# Editing a Minibinder Against a Bacterial Zinc-Ribbon Protein

The target is a zinc-ribbon 15 domain-containing protein from bacteria, and the binder is an 87-residue minibinder.

Target sequence: MILFWGSKGYQKDLGHTQTAIECGHCNNVDSWEIVEIGRKFTLYWIPLFPYGKSYFVSCPICHYGKEIEKSEVESYLNY

Starting binder: SNPMQPFKDLLKKNEKKQDKLDKLISSLTKAVAALAKDGSKDAVDDAEKKIQALEDAAEESGDNADDLKAIAKRFKKLVKAIADSHS

Backbone model:
Amino acid sequence: MILFWGSKGYQKDLGHTQTAIECGHCNNVDSWEIVEIGRKFTLYWIPLFPYGKSYFVSCPICHYGKEIEKSEVESYLNY
Amino acid sequence: SNPMQPFKDLLKKNEKKQDKLDKLISSLTKAVAALAKDGSKDAVDDAEKKIQALEDAAEESGDNADDLKAIAKRFKKLVKAIADSHS
């Protein structure tokens, strides 16, 4: 039996913050981008599984931002 | 709170965290490949030890724990199937 595995990075756009945020770097006020970054694991007949997921918010103008917790994603999207 | 930084730099730091997980999964995959070639007890034991290492890492991974446990569960099934085919 020959095993092949792979790992592929992905970036998923989760949306924008519900409220506008003032960027501490460029001073613009805008809704920030929310993204999920992770990798997908593949082994022959085994389906893809995401792993190592992290979540980020960033200014759409200067692209400065910070990492956030998964629980904060819902907060940013809805409030 | 985290200081703000360019998204490019956040991605680079995150890549290092992901590379650590990749090393665990790669090591386990290699152990399973070795087990598939030769169903020795040592190969089974090595693969099971690496599954345990992935499960231990899952317990430390917060929101990623369920995903890592699912990968470990899939490897457990594969190791059992291969070991049974050699016995």
């Amino acid at each position: 039996m020959i095993l092949f595995w792979g790992s592929k990075g992905y970036q998923k756009d989760l949306g924008h913050t519900q409220t506008a945020i003032e960027c501490g770097h460029c001073n613009n006020v805008d809704s920030w981008e929310i993204v999920e970054i992770g990798r997908k694991f593949t082994l022959y007949w085994i389906p893809l599984f995401p792993y190592g997921k992290s979540y980020f918010v960033s200014c759409p103008i200067c692209h400065y931002g910070k990492e956030i917790e998964k629980s904060e994603v819902e907060s940013y999207l809805n409030y | 709170s985290n200081p703000m930084q360019p998204f490019k730099d956040l991605l680079k730091k995150n890549e290092k965290k992901q590379d650590k997980l990749d090393k665990l999964i790669s090591s386990l995959t290699k152990a399973v490949a070795a087990l598939a070639k030769d169903g020795s007890k040592d190969a089974v034991d090595d693969a099971e030890k690496k599954i345990q290492a992935l499960e231990d890492a899952a317990e430390e991974s917060g929101d990623n724990a369920d995903d890592l446990k699912a990968i470990a569960k899939r490897f457990k099934k594969l190791v059992k199937a291969i070991a049974d085919s050699h016995s």

Every structure and every binding effect described here was computed, not measured in a laboratory.

## 1. N64D

Binder N64 sat in the loop before helix 3, where its side chain hydrogen-bonded to the backbone of target G52 and K53. The edit exchanged its amide for a negatively charged carboxylate.

Predicted affinity was essentially unchanged, so the starting design remained the current lead. D64 kept the hydrogen bond to the G52 backbone but lost its contacts with K53, while binder K17 gained a hydrogen bond to target S54. These small changes may have offset each other.

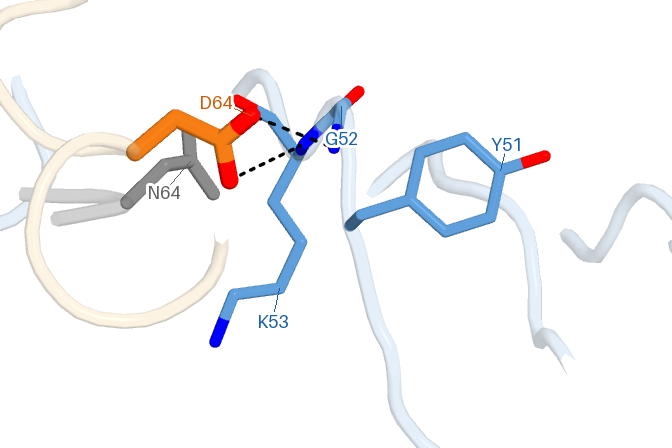
N64D, with the old side chain in gray, the new one in orange and target residues Y51, G52 and K53 in blue. Each close-up shows one of several predicted models, with close polar atoms joined by dashes; a bond that most other predictions lack is treated as absent in the text.

## 2. M4Q

M4 lay in the binder's N-terminal loop, against target W32, Y64 and G65. The edit replaced a greasy side chain with a polar one of similar length.

The modelled interface improved, and M4Q became the current lead. Q4 stayed against W32 and Y64 and added a hydrogen bond to the backbone of target G24. Glutamine probably suited this spot because it could lie along the aromatic rings and also satisfy a polar backbone group.

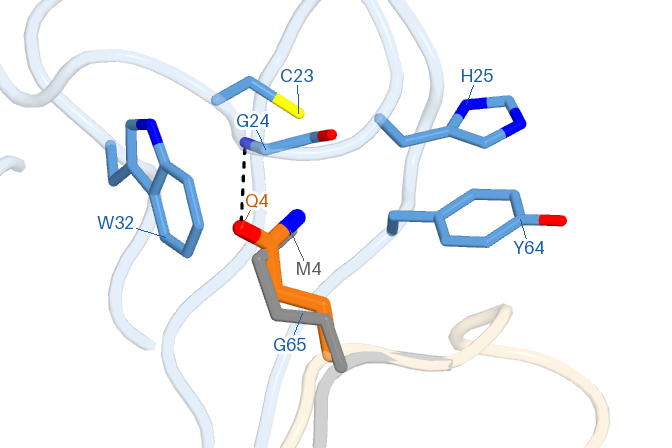
M4Q beside target residues C23, G24, H25, W32, Y64 and G65.

## 3. L11W

L11, near the start of helix 1, rested on target I37. This variant put a much larger aromatic side chain there.

Predicted affinity fell, and the current lead stayed in place. W11 still touched I37, but contacts disappeared elsewhere: binder I25 with target W5, and binder D67 and L68 with target Y51. The bulk of tryptophan may have disturbed how the helices settled on the target.

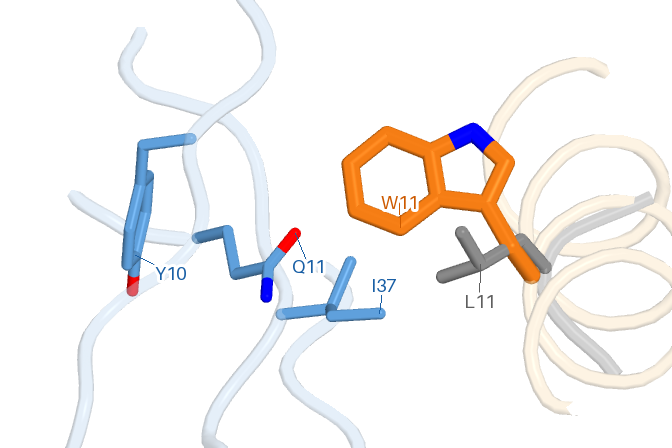
L11W near target residues Y10, Q11 and I37.

## 4. L11K

The same position was edited again, this time swapping L11, still resting on target I37, for a long, positively charged lysine.

The modelled interface neither improved nor deteriorated to any real degree, and the lead was kept. K11 also lay against I37. The hydrocarbon part of lysine could plausibly stand in for leucine here, leaving little net change.

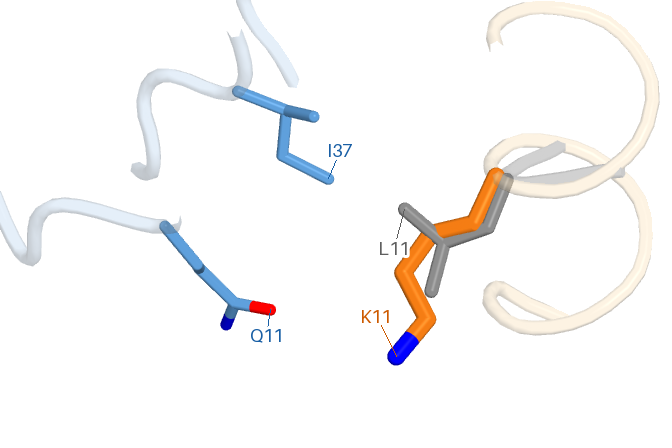
L11K near target residues Q11 and I37.

## 5. A33N

A33, towards the end of helix 1, made a small contact with target L3. Asparagine brought more size and a polar amide.

Predicted affinity held level, so the lead did not change. N33 reached both I2 and L3 of the target and hydrogen-bonded to the L3 backbone. Meanwhile, binder L21 lost its contact with target Y51, and binder R74 lost one with I46. Those losses may have cancelled the local gain.

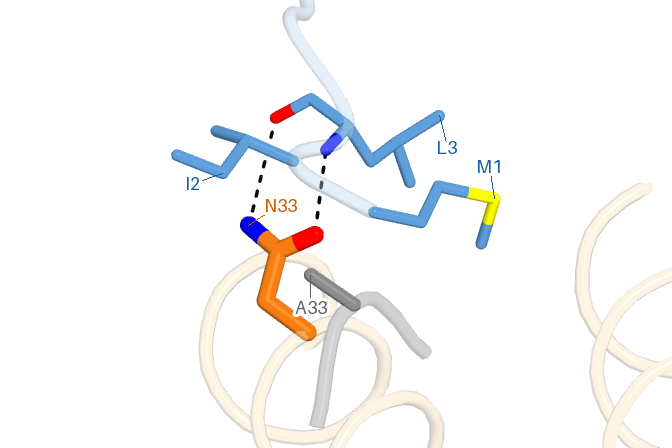
A33N near target residues M1, I2 and L3.

## 6. F7Y + Q18E

Both edits were in helix 1. F7 packed against target V35 and F56, and its backbone paired with that of H63. Q18 hydrogen-bonded to the R39 side chain and the G52 backbone.

The modelled interface deteriorated, and the variant was dropped. Y7 kept the backbone pairing and touched more residues, including I37. E18 formed a salt bridge with R39 but lost both of Q18's hydrogen bonds. Binder D67 and L68 also came away from target Y51. The contacts do not show which edit did the harm.

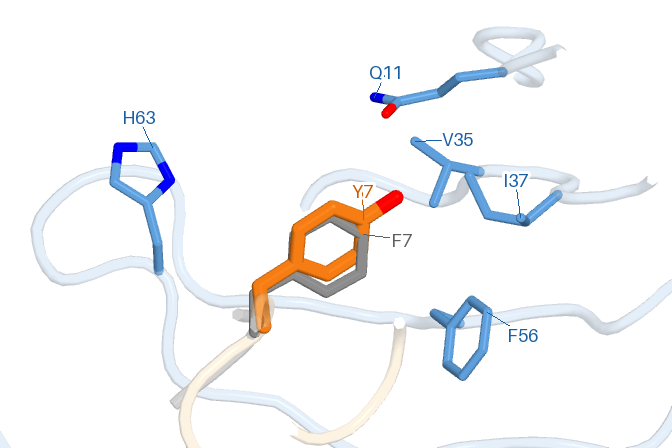
F7Y near target residues Q11, V35, I37, F56 and H63.

## 7. S26D + A33N

S26, midway along helix 1, packed against target W5. This variant made it an aspartate and brought back A33N, replacing the alanine beside target L3.

Predicted affinity rose, and the pair was carried forward as the current lead. D26 gained a hydrogen bond to W5 while still packing on it, and N33 again bonded to the L3 backbone. Since A33N alone had changed little on this same background, the gain probably came from S26D or from the two together.

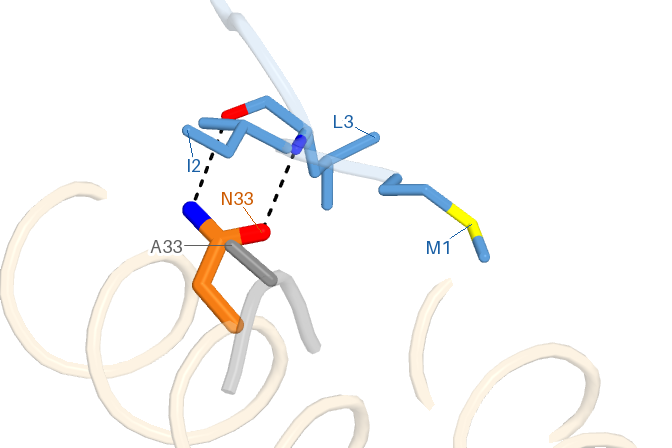
A33N near target residues M1, I2 and L3.

## 8. K37E

K37, close to the end of helix 1, had no steady contact with the target. The edit reversed its charge.

The result was a near tie, and the lead stood. E37 had no steady target contact either, although binder I82 now touched target M1. A residue this detached from the target would be expected to have little direct influence.

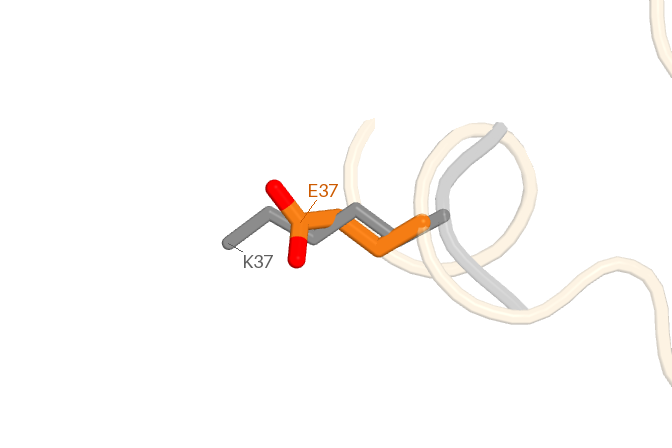
K37E, with no target residue close enough to be drawn.

## 9. N14V

N14, in helix 1, hydrogen-bonded to target S54 and packed against F56. Valine gave up that hydrogen bond for a compact, greasy side chain.

The modelled interface improved, making this the current lead. V14 packed on both S54 and F56. A likely reason is that a nonpolar side chain was a better match for the aromatic F56, enough to outweigh the lost hydrogen bond.

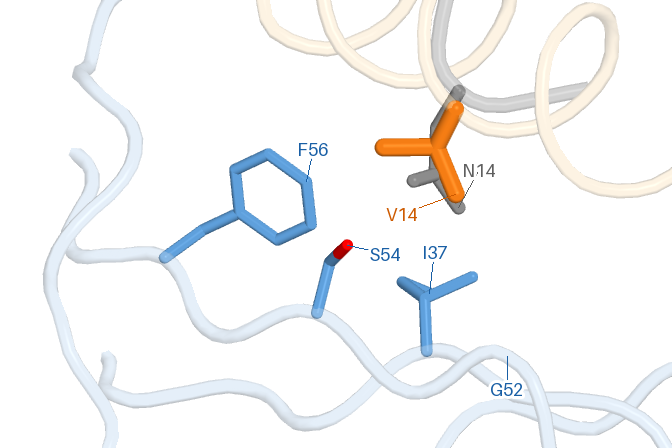
N14V near target residues I37, G52, S54 and F56.

## 10. F7Y + T29V + D67Y

Three edits came together. F7 packed on target I37 and F56, T29 of helix 1 touched L3 and W5, and D67 of helix 3 packed on Y51 and formed a salt bridge with K53.

Predicted affinity fell, leaving the lead as it was. Y7 lost I37, while V29 kept both of its neighbors. Y67 spread over F49, P50, Y51 and K53, but could not replace the salt bridge. That lost charge pairing may have hurt, though the three effects cannot be separated.

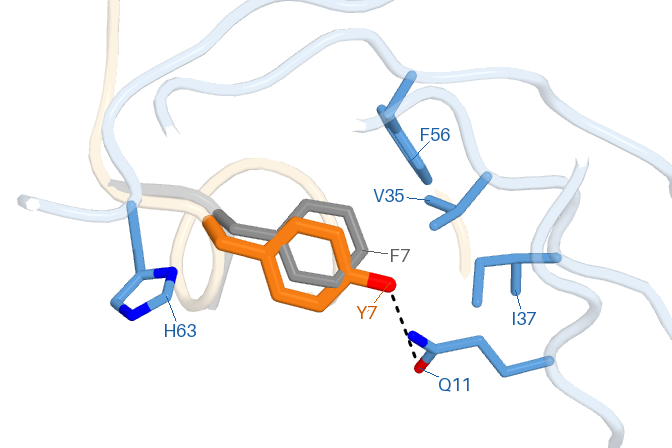
F7Y near target residues Q11, V35, I37, F56 and H63.

## 11. T29W

T29 was edited again, now alone. The small threonine beside target L3 and W5 became a bulky tryptophan.

The modelled interface deteriorated, and the edit was not kept. W29 gained contact with L43 and a hydrogen bond to the L3 backbone. In exchange, binder V32 and N33 lost their packing on L3, and A70 lost F49. The large ring probably crowded its neighbors.

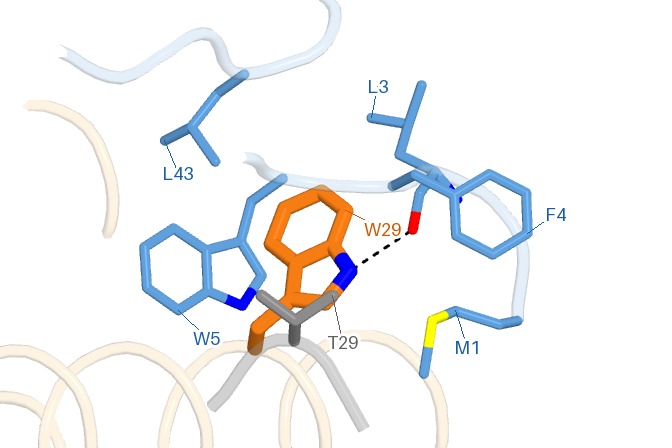
T29W near target residues M1, L3, F4, W5 and L43.

## 12. E15Q + A70G + I71M

E15, in helix 1, came only marginally near target R39. In helix 3, A70 packed on F49, and I71 sat among F41, F49 and Y51.

This variant lost predicted affinity, so the lead carried on unchanged. Q15 remained marginal, G70 touched nothing steadily, and M71 kept all three aromatic neighbors. Binder D67 and L68 lost Y51, and N2 lost K66. Removing A70's side chain may have contributed, but no single edit can be blamed.

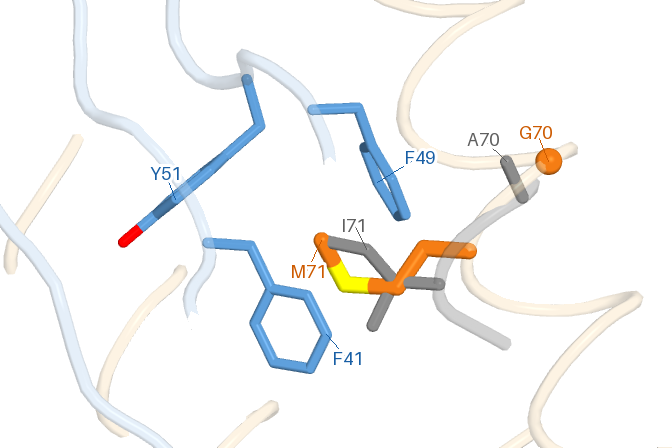
I71M and A70G near target residues F41, F49 and Y51.

## 13. I25V

I25, in the middle of helix 1, packed against three target aromatics: W5, F41 and Y51. Valine is just one carbon smaller.

Even so, predicted affinity dropped sharply, and the lead was retained. V25 still met W5 and F41 but no longer reached Y51, and binder L68 lost Y51 too. The missing carbon probably left this aromatic cluster less well filled, though the size of the drop is more than the contacts alone explain.

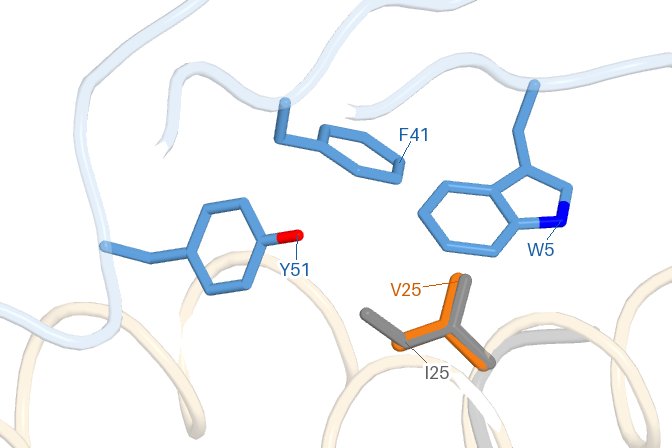
I25V near target residues W5, F41 and Y51.

## 14. R74I

R74, in helix 3, lay against target L43. Isoleucine removed its positive charge and shortened the side chain.

The modelled interface improved, and R74I joined the current lead. I74 packed on F49 instead of L43. An uncharged, greasy side chain was probably more at home on this largely nonpolar surface.

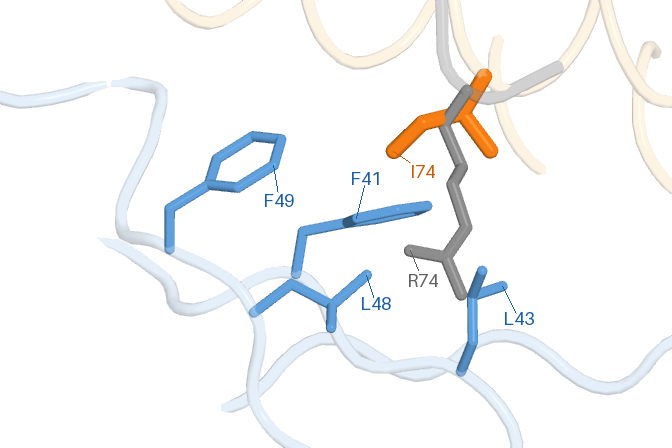
R74I near target residues F41, L43, L48 and F49.

## 15. T29A + N64D + L68Y

T29 touched target L3 and W5, N64 hydrogen-bonded to the backbone of G52 and K53, and L68 of helix 3 packed on Y51. All three changed at once.

Predicted affinity rose, and the triple edit became the current lead. A29 kept W5, D64 kept only packing on G52, and Y68 covered both Y51 and G52. Binder D67 gained a hydrogen bond to the G52 backbone. Tyrosine's larger aromatic surface may have helped beside Y51, but the shares of the three edits remain unknown.

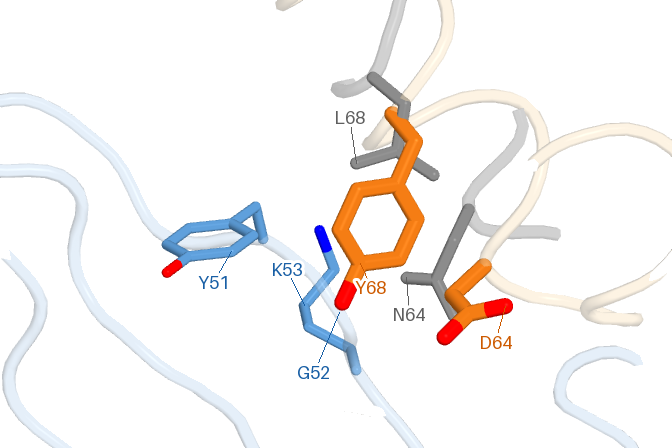
N64D and L68Y near target residues Y51, G52 and K53.

## 16. L11K

This repeated an earlier edit on a newer background, again replacing the leucine that rested on target I37.

Once more the prediction barely moved, and leucine stayed in the lead. K11 packed on I37 and this time also hydrogen-bonded to target Q11. The extra bond brought no clear advantage, perhaps because leucine already suited I37.

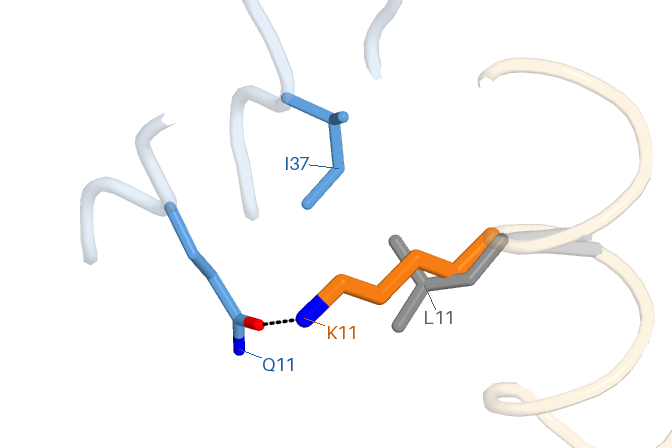
L11K near target residues Q11 and I37.

## 17. L10K + Q18A + A36R

All three positions were in helix 1. L10 packed on target F56, G65 and K66; Q18 hydrogen-bonded to R39 and the G52 backbone; A36 was only marginally near M1.

The modelled interface deteriorated, and the lead was kept. The binder shifted on the target. K10 moved to V35, I37 and F56, A18 lost Q18's hydrogen bonds, and R36 gained one to the M1 backbone. Binder N2 and Q4 also lost hydrogen bonds. Placing a lysine where L10 had met K66 may have introduced repulsion, but the edits cannot be untangled.

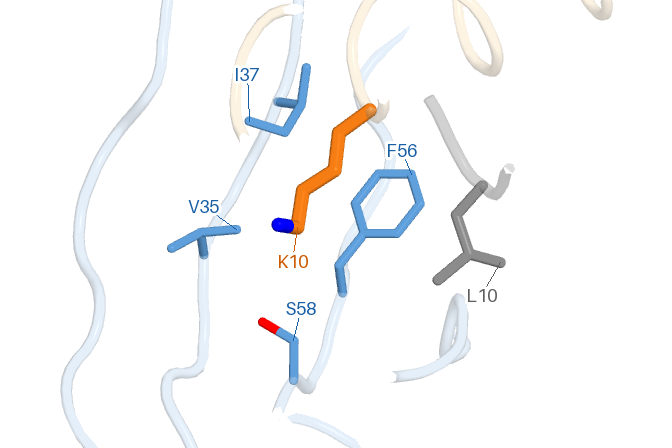
L10K near target residues V35, I37, F56 and S58, with the old binder laid onto the new pose.

## The design that came out ahead

The best variant was the one from trial 15, carrying M4Q, N14V, S26D, T29A, A33N, N64D, L68Y and R74I. Its predicted affinity was far above that of the starting design.

Final binder: SNPQQPFKDLLKKVEKKQDKLDKLIDSLAKAVNALAKDGSKDAVDDAEKKIQALEDAAEESGDDADDYKAIAKIFKKLVKAIADSHS

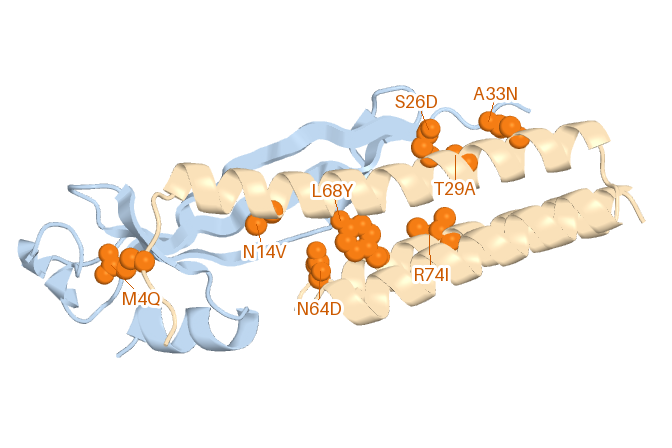
The whole final complex, with the target in pale blue, the binder in pale orange and the side chains that differ from the start as orange spheres.

## What this target wants from a binder

The predictions favor a greasy core matched to the target's aromatic residues. I25 was the most sensitive position tested: keep isoleucine against W5 and F41, and avoid trimming it. Valine at 14 suits F56, and isoleucine at 74 suits F49. At 68, tyrosine beside Y51 is promising, though it was tested only alongside other edits.

Around that core, polar groups pay off where they find partners. Glutamine at 4 serves W32, Y64 and the G24 backbone. Aspartate at 26 probably helps beside W5, while asparagine at 33 was neutral alone. At 64, asparagine and aspartate look interchangeable.

Size matters as well. Avoid tryptophan at 11 and 29; position 11 accepts leucine or lysine, and alanine at 29 belongs to the best design. Keeping F7, L10, Q18, D67 and A70 is the cautious choice, since variants that changed them did worse, but always in combinations that hide the cause. N2, D19 and D22 also make polar contacts in the final model, but were never edited, so their importance remains untested.